User: What is the target, and where is its site?

Expert: It is an SMI1/KNR4 family protein from Actinospica, possibly a single domain. The site spans several strands, adjoining loops and a helical patch, mixing hydrophobic and polar side chains.

User: Here is the target: MLDTFFVNAPEGARWPLDIDTLDQHLQERFPGMNGWIRNAPALGQDYLDFDIVLDGSRRTGSYYGGGPLILNDGDAEDWAPTIAWLLSLLPSGTPAVAMRESNPEAITPLPADPSPVQIQQILEQIAPE
And the starting 94-residue minibinder: QRRRSLVIIRIRIIVINEDGEEEEREEYSLPTDDIEEAFEAVNEILEDAEDLEVIEEEEYETENAFVREIKYRSRDSDGDRIDYDVRILVMYEN

This is the structural model for those sequences.
Amino acid sequence: MLDTFFVNAPEGARWPLDIDTLDQHLQERFPGMNGWIRNAPALGQDYLDFDIVLDGSRRTGSYYGGGPLILNDGDAEDWAPTIAWLLSLLPSGTPAVAMRESNPEAITPLPADPSPVQIQQILEQIAPE
Amino acid sequence: QRRRSLVIIRIRIIVINEDGEEEEREEYSLPTDDIEEAFEAVNEILEDAEDLEVIEEEEYETENAFVREIKYRSRDSDGDRIDYDVRILVMYEN
């Protein structure tokens, strides 16, 4: 089942990762990445919309500076490696929480410096029944 | 580190035919904290639907999200029943 995943800093915190820096990293990691910097005046900030190719499928996401990261149209196996990679861009031990749009009641912390397998397992555990 | 409050609204619209099967699905984000913008977007998408009627409506709130689900019933150009399952999800950020 395809879902949308939210990964963010915990309440009251922000990641030290701005949209321009992530845009650059995405371009380096994903050949064929497209990115757009968009304005959201209602939120008083710009944000990054992007698409990347994962295992031959084009998938989309968005990033707001400091979090959240929003990853669309995939399952936990599709997105876990990308989430692990993005968290590796942050200082070691930087906290993160994850949620699935299909189960908005279940927000869960990720372990420090998580592996793709750890992330996939956690995201599968918070799937709706 | 600077604190940010961020609200993101997600909209999902599923078109269901008279046999109960999903025909189309659209999902997108509105980077806004104004839920009225979400309702306006849905109204624009459904503005050409004939005899639009709300047949189910449900909402609930969690610690981190507000969810509104609305099922509309309408008819296509042949007079056959078409349903729209609309979900508006408001993500709270502190």
How should I read the comparisons?

Expert: Every structure and shift in binding is a computed prediction, not an observation. Each design changes the binder and is compared with the reference, the best design so far.

User: What does P31->E do in strand 2?

Expert: It ranks about the same and is not kept. Neither it nor the starting binder can be placed reliably on the target, so there are no contacts to compare.

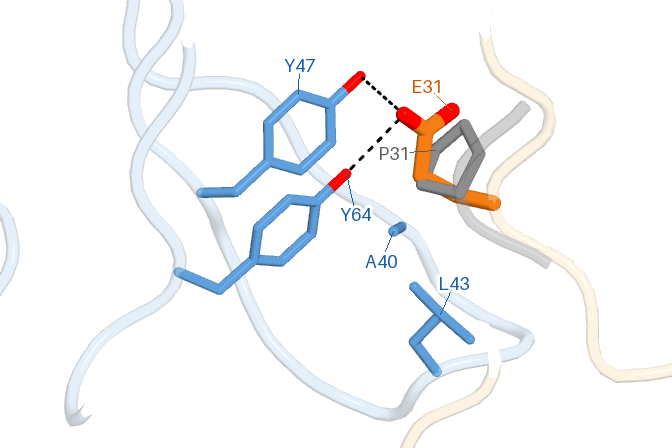
P31->E, with the old side chain gray, the new one orange, and target A40, L43, Y47 and Y64 blue. These views use one predicted model apiece and draw its polar contacts as dashes; some don't hold up in repeat predictions, and the text doesn't count them.

User: And E93->V, in the C-terminal loop?

Expert: Computed binding goes up, making this the reference. The binder now adopts a defined position, with V93 against target P68. A proline ring plausibly suits nonpolar valine better than charged glutamate.

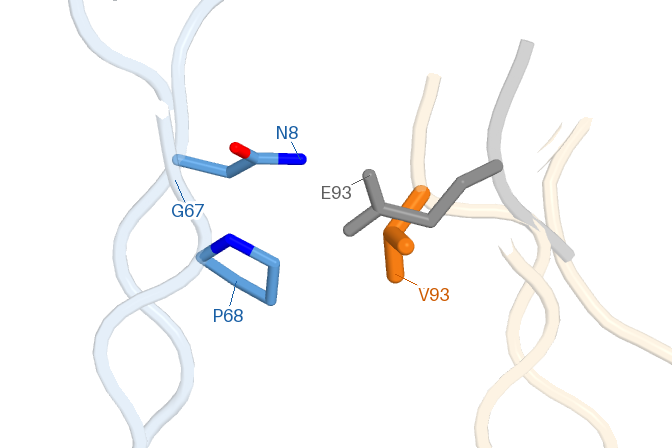
E93->V beside target N8, G67 and P68.

User: What about A65->V, in strand 4?

Expert: Computed binding holds steady, so A65 stays. Alanine grazes target P104 and valine rests against it more fully, without evident benefit.

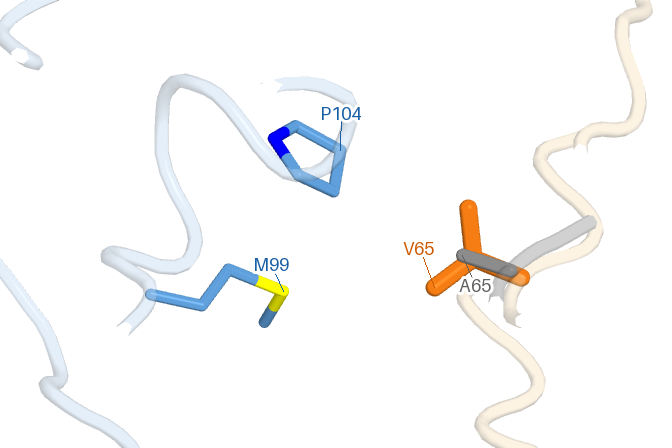
A65->V with target M99 and P104.

User: How does R10->K fare in strand 1?

Expert: It ranks lower and is dropped. Arginine hydrogen-bonds to target T4, lies against F6 and forms a salt bridge with E101. Lysine bonds to target T4 and N72 and still touches E101, but loses the bridge and the F6 contact, which may explain the decline.

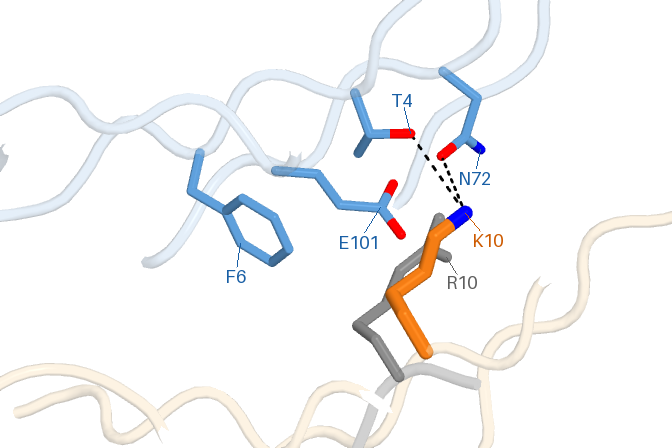
R10->K among target T4, F6, N72 and E101.

User: Suppose L6->K, I14->R and N64->A come together?

Expert: They are predicted to boost binding, and all carry forward. Loop positions 6 and 64 still touch target L43 and I107 respectively, though 6 loses target Y64. Position 14, in strand 1, has no lasting contact either way. Binder T62 and E63 gain contacts with target P104 and I107, but no single change can be credited.

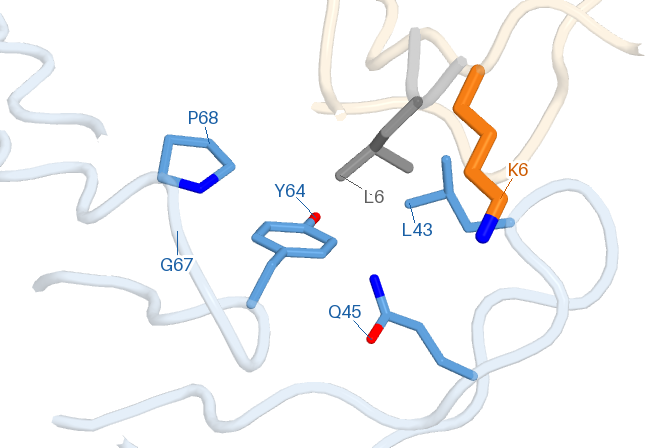
L6->K near target L43, Q45 and Y64.

User: What does P31->E do on this reference?

Expert: Computed binding goes down, so proline stays. Proline only brushes target A42, whereas glutamate contacts and hydrogen-bonds to target Y47. However, binder T62 and E63 lose their new contacts, perhaps outweighing that gain.

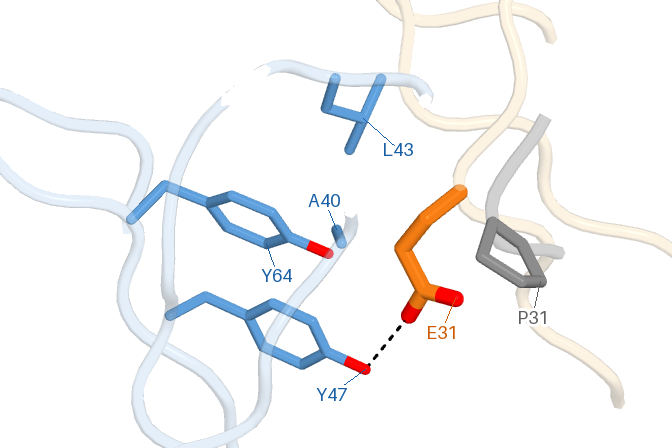
P31->E with target A40, L43, Y47 and Y64.

User: And L89->R, in strand 5?

Expert: It ranks far lower and is discarded. Leucine sits against target P104, while with arginine the binder has no dependable placement. A long, charged side chain probably fits this nonpolar contact poorly.

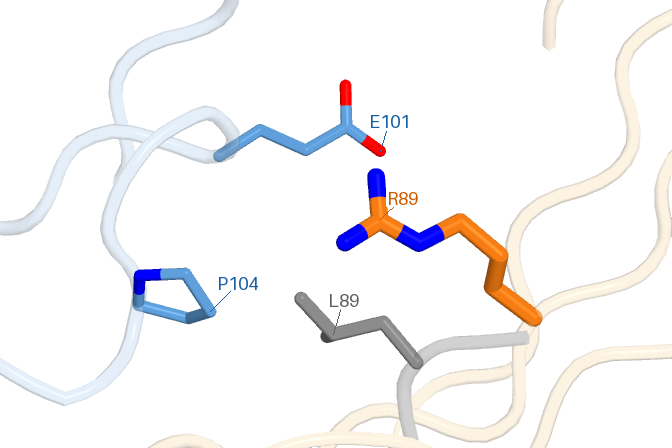
L89->R beside target E101 and P104.

User: What happens with I8->T, in strand 1?

Expert: It is predicted to diminish binding, so I8 remains. Isoleucine nestles against target Y64, P68 and I70, but threonine only skims Y64 and I70. The smaller, more polar side chain seems to cover this hydrophobic patch less well.

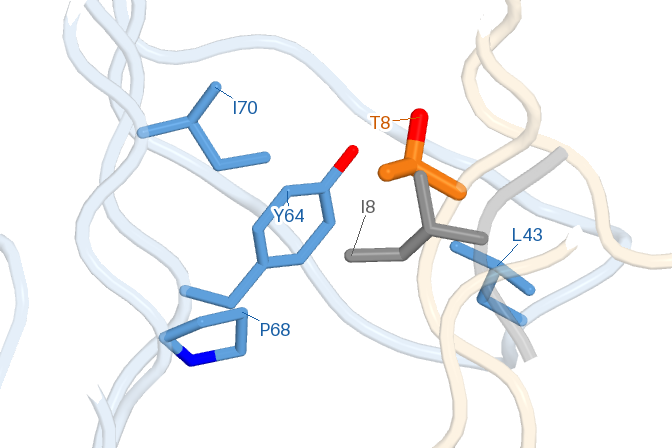
I8->T facing target Y64, P68 and I70.

User: What about R10->K with R25->K, in strand 2?

Expert: Computed binding goes down sharply, and neither is kept. In the reference, R10 engages target F6, N72 and E101, while R25 grazes target L2. The double lysine design has no reliable placement despite preserving charge, suggesting that arginine's shape or hydrogen bonding matters.

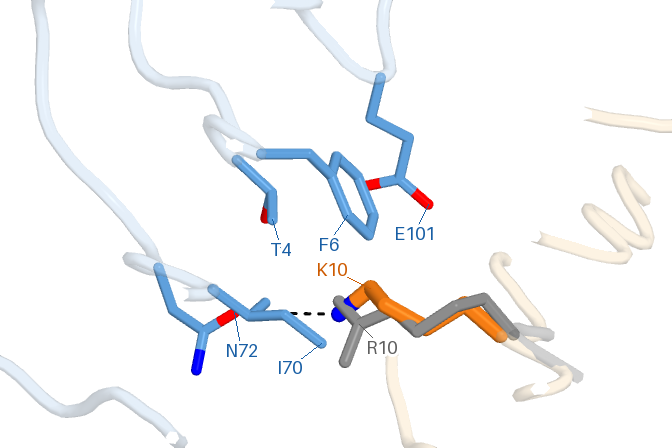
R10->K with target F6, N72 and E101.

User: And L89->Y with N94->K, at the C-terminus?

Expert: The pair ranks far lower and is dropped. Binder N94 hydrogen-bonds to the backbone of target P10, G12 and A13, and binder L89 meets target P104; afterwards, the complex is too uncertain to assign contacts. Lysine cannot copy asparagine's amide bonding and tyrosine is bulkier than leucine, so either could be responsible.

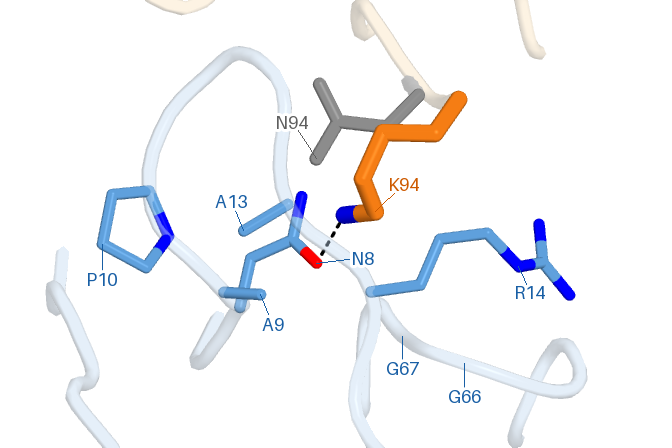
N94->K near target A9, P10, A13 and R14.

User: How about R4->K and K6->Q, in the N-terminal loop?

Expert: Computed binding goes down, and the reference stands. Position 4 makes no stable contact either way. Position 6 trades packing against target L43 for a bond to its backbone, and binder V67 loses target P104. Lost packing may be the cost.

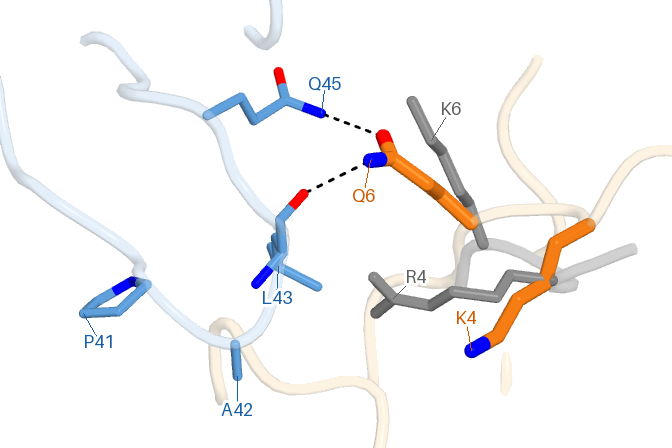
K6->Q and R4->K with target A42, L43 and Q45.

User: What does E27->Q do in strand 2?

Expert: It ranks higher and becomes the reference. Glutamate sits near target D73 and E101, all negatively charged. Glutamine, similar in size but neutral, hydrogen-bonds to D73, probably turning a repulsion into a favorable contact. Binder R4 also gains a salt bridge with target E11.

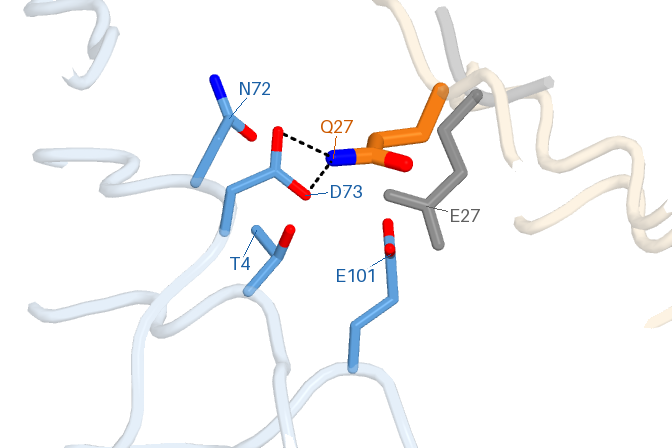
E27->Q beside target N72, D73 and E101.

User: And R10->H with S29->N, in strand 2?

Expert: Together they are predicted to boost binding, and both are kept. H10 rests on target T4 and F6, retaining the aromatic contact that lysine loses, while binder R12 takes over the salt bridge to target E101. Where serine only brushes target Y64, N29 hydrogen-bonds to target S62 and touches I70. Their contributions cannot be separated.

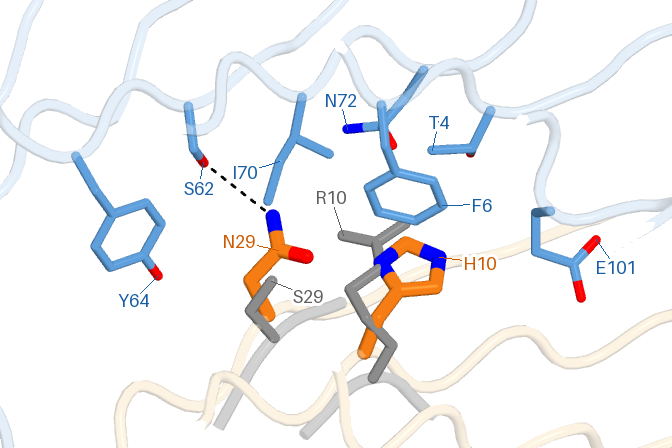
R10->H and S29->N with target T4, F6, S62 and I70.

User: What about E26->T, V67->A and R87->S, in strands 2, 4 and 5?

Expert: This design ranks lower and is set aside. Position 26 has no lasting contact before or after. Both V67 and R87 lean on target P104, which their shorter replacements fail to do, and serine reduces a salt bridge with target E101 to a hydrogen bond. Either truncation could matter.

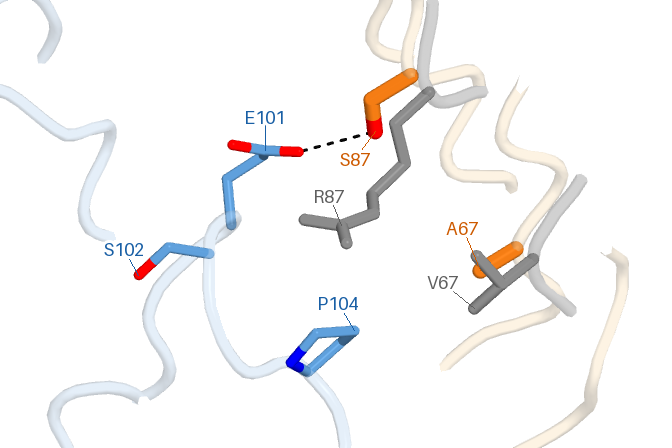
R87->S and V67->A near target E101, S102 and P104.

User: Suppose P31->E comes with Y92->P, in strand 5?

Expert: Computed binding goes up, giving a new reference. P31 touches target A40 and Y47; glutamate keeps these, adds L43 and Y64, and hydrogen-bonds to both tyrosines. Position 92 gives up a glancing contact with target N8. Tyrosine hydroxyls suit a carboxylate, but P31->E alone does not help earlier references, so the gain may depend on Y92->P or the intervening changes.

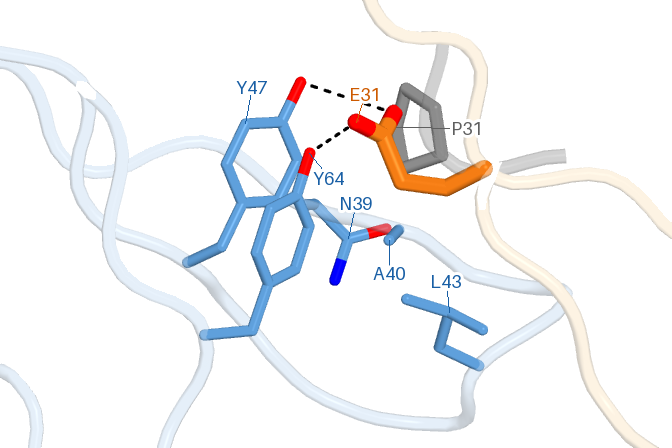
P31->E among target A40, L43, Y47 and Y64.

User: How does L89->R fare now?

Expert: It is predicted to diminish binding, so leucine stays. Leucine contacts target F6, E101 and P104. Arginine keeps only F6 and bonds to the backbone of target R100. Binder H10, V67 and N94 also lose contacts, suggesting a wider disturbance.

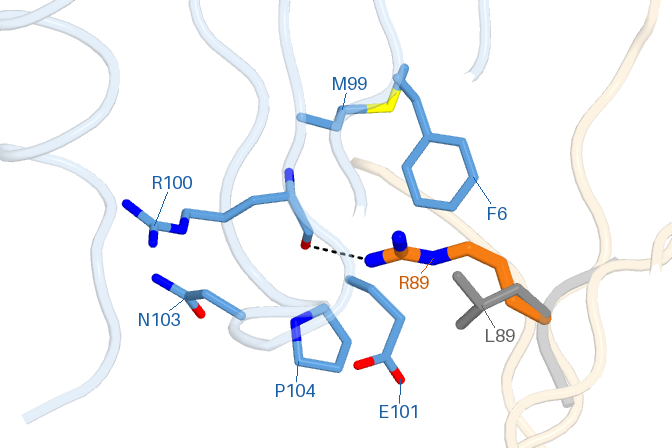
L89->R with target F6, R100, E101 and P104.

User: And I8->V?

Expert: The ranking is essentially unchanged, and I8 is retained. Valine keeps target Y64 but loses P68. Since similarly sized threonine ranks lower on an earlier reference, nonpolar character may matter more than reach.

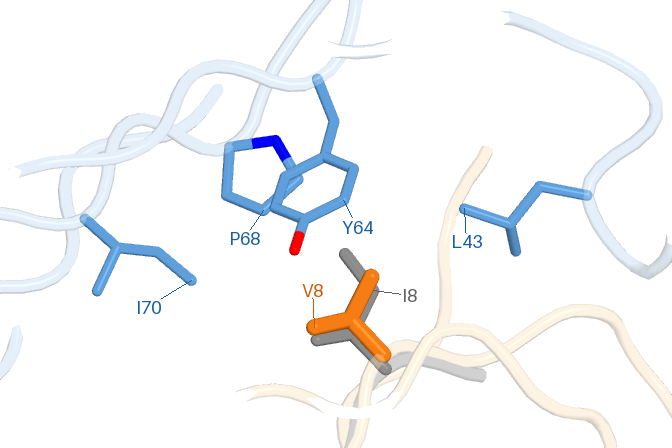
I8->V near target Y64, P68 and I70.

User: What about M91->L, in strand 5?

Expert: Computed binding stays level, and the change is not adopted. Both side chains lie against target F6, which apparently accepts either hydrophobic shape.

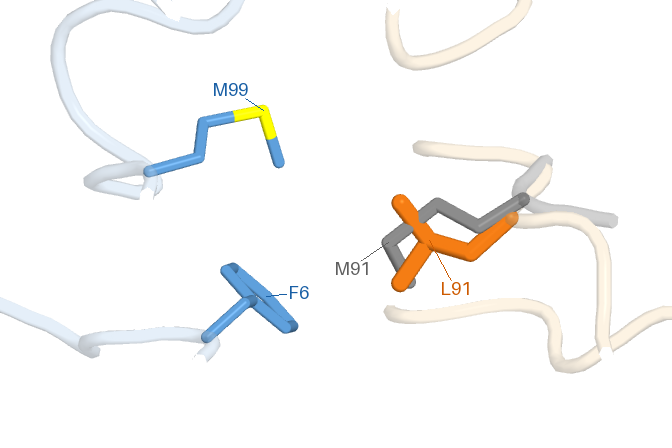
M91->L beside target F6 and M99.

User: And L89->R together with M91->L?

Expert: The combination ranks lower and is dropped. Both positions still touch target F6, and R89 keeps target P104 and bonds to the R100 backbone but loses E101. Binder H10, V67 and N94 again shed contacts. Given the single changes, arginine is the likely cause.

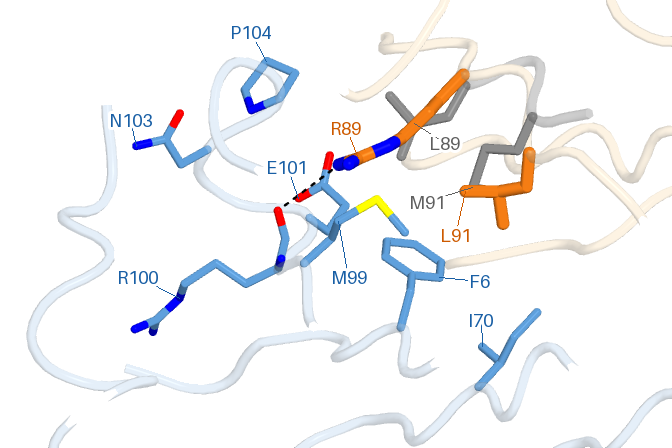
L89->R and M91->L with target F6, R100, E101 and P104.

User: Which design is best overall?

Expert: The one that adds P31->E and Y92->P to E93->V, L6->K, I14->R, N64->A, E27->Q, R10->H and S29->N. It ranks far higher than the start, with a confidently predicted interface.

Its sequence is: QRRRSKVIIHIRIRVINEDGEEEEREQYNLETDDIEEAFEAVNEILEDAEDLEVIEEEEYETEAAFVREIKYRSRDSDGDRIDYDVRILVMPVN

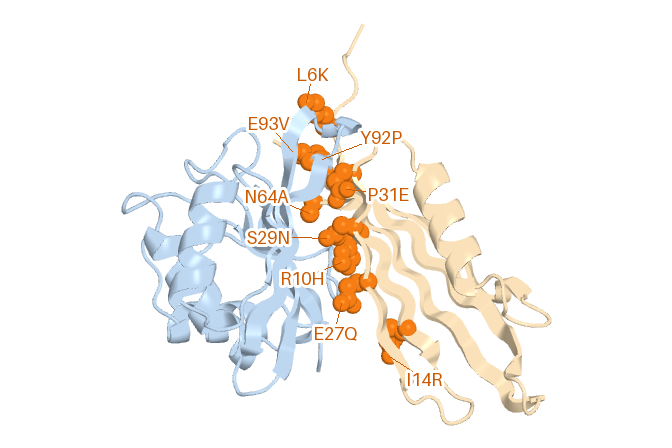
The final complex, with the target pale blue, the binder pale orange and side chains that differ from the start as orange spheres.

User: What does this target want from a binder?

Expert: The predictions favor nonpolar side chains at binder position 8, against target Y64 and P68, and at 67, 89 and 91, over target F6 and P104. Binder H10 also covers F6.

Around these, they favor matched polar partners: neutral Q27 for target D73, R12 and R87 for target E101, and N94 for the backbone of the target loop around P10. Binder E31 pairs with target Y47 and Y64, though its value depends on context.

They argue against an acid at binder position 27, threonine at 8, lysine at 10 and arginine at 89, and more tentatively against shortening 67 and 87 or replacing N94. A new hydrogen bond often fails to raise computed binding when packing is lost with it.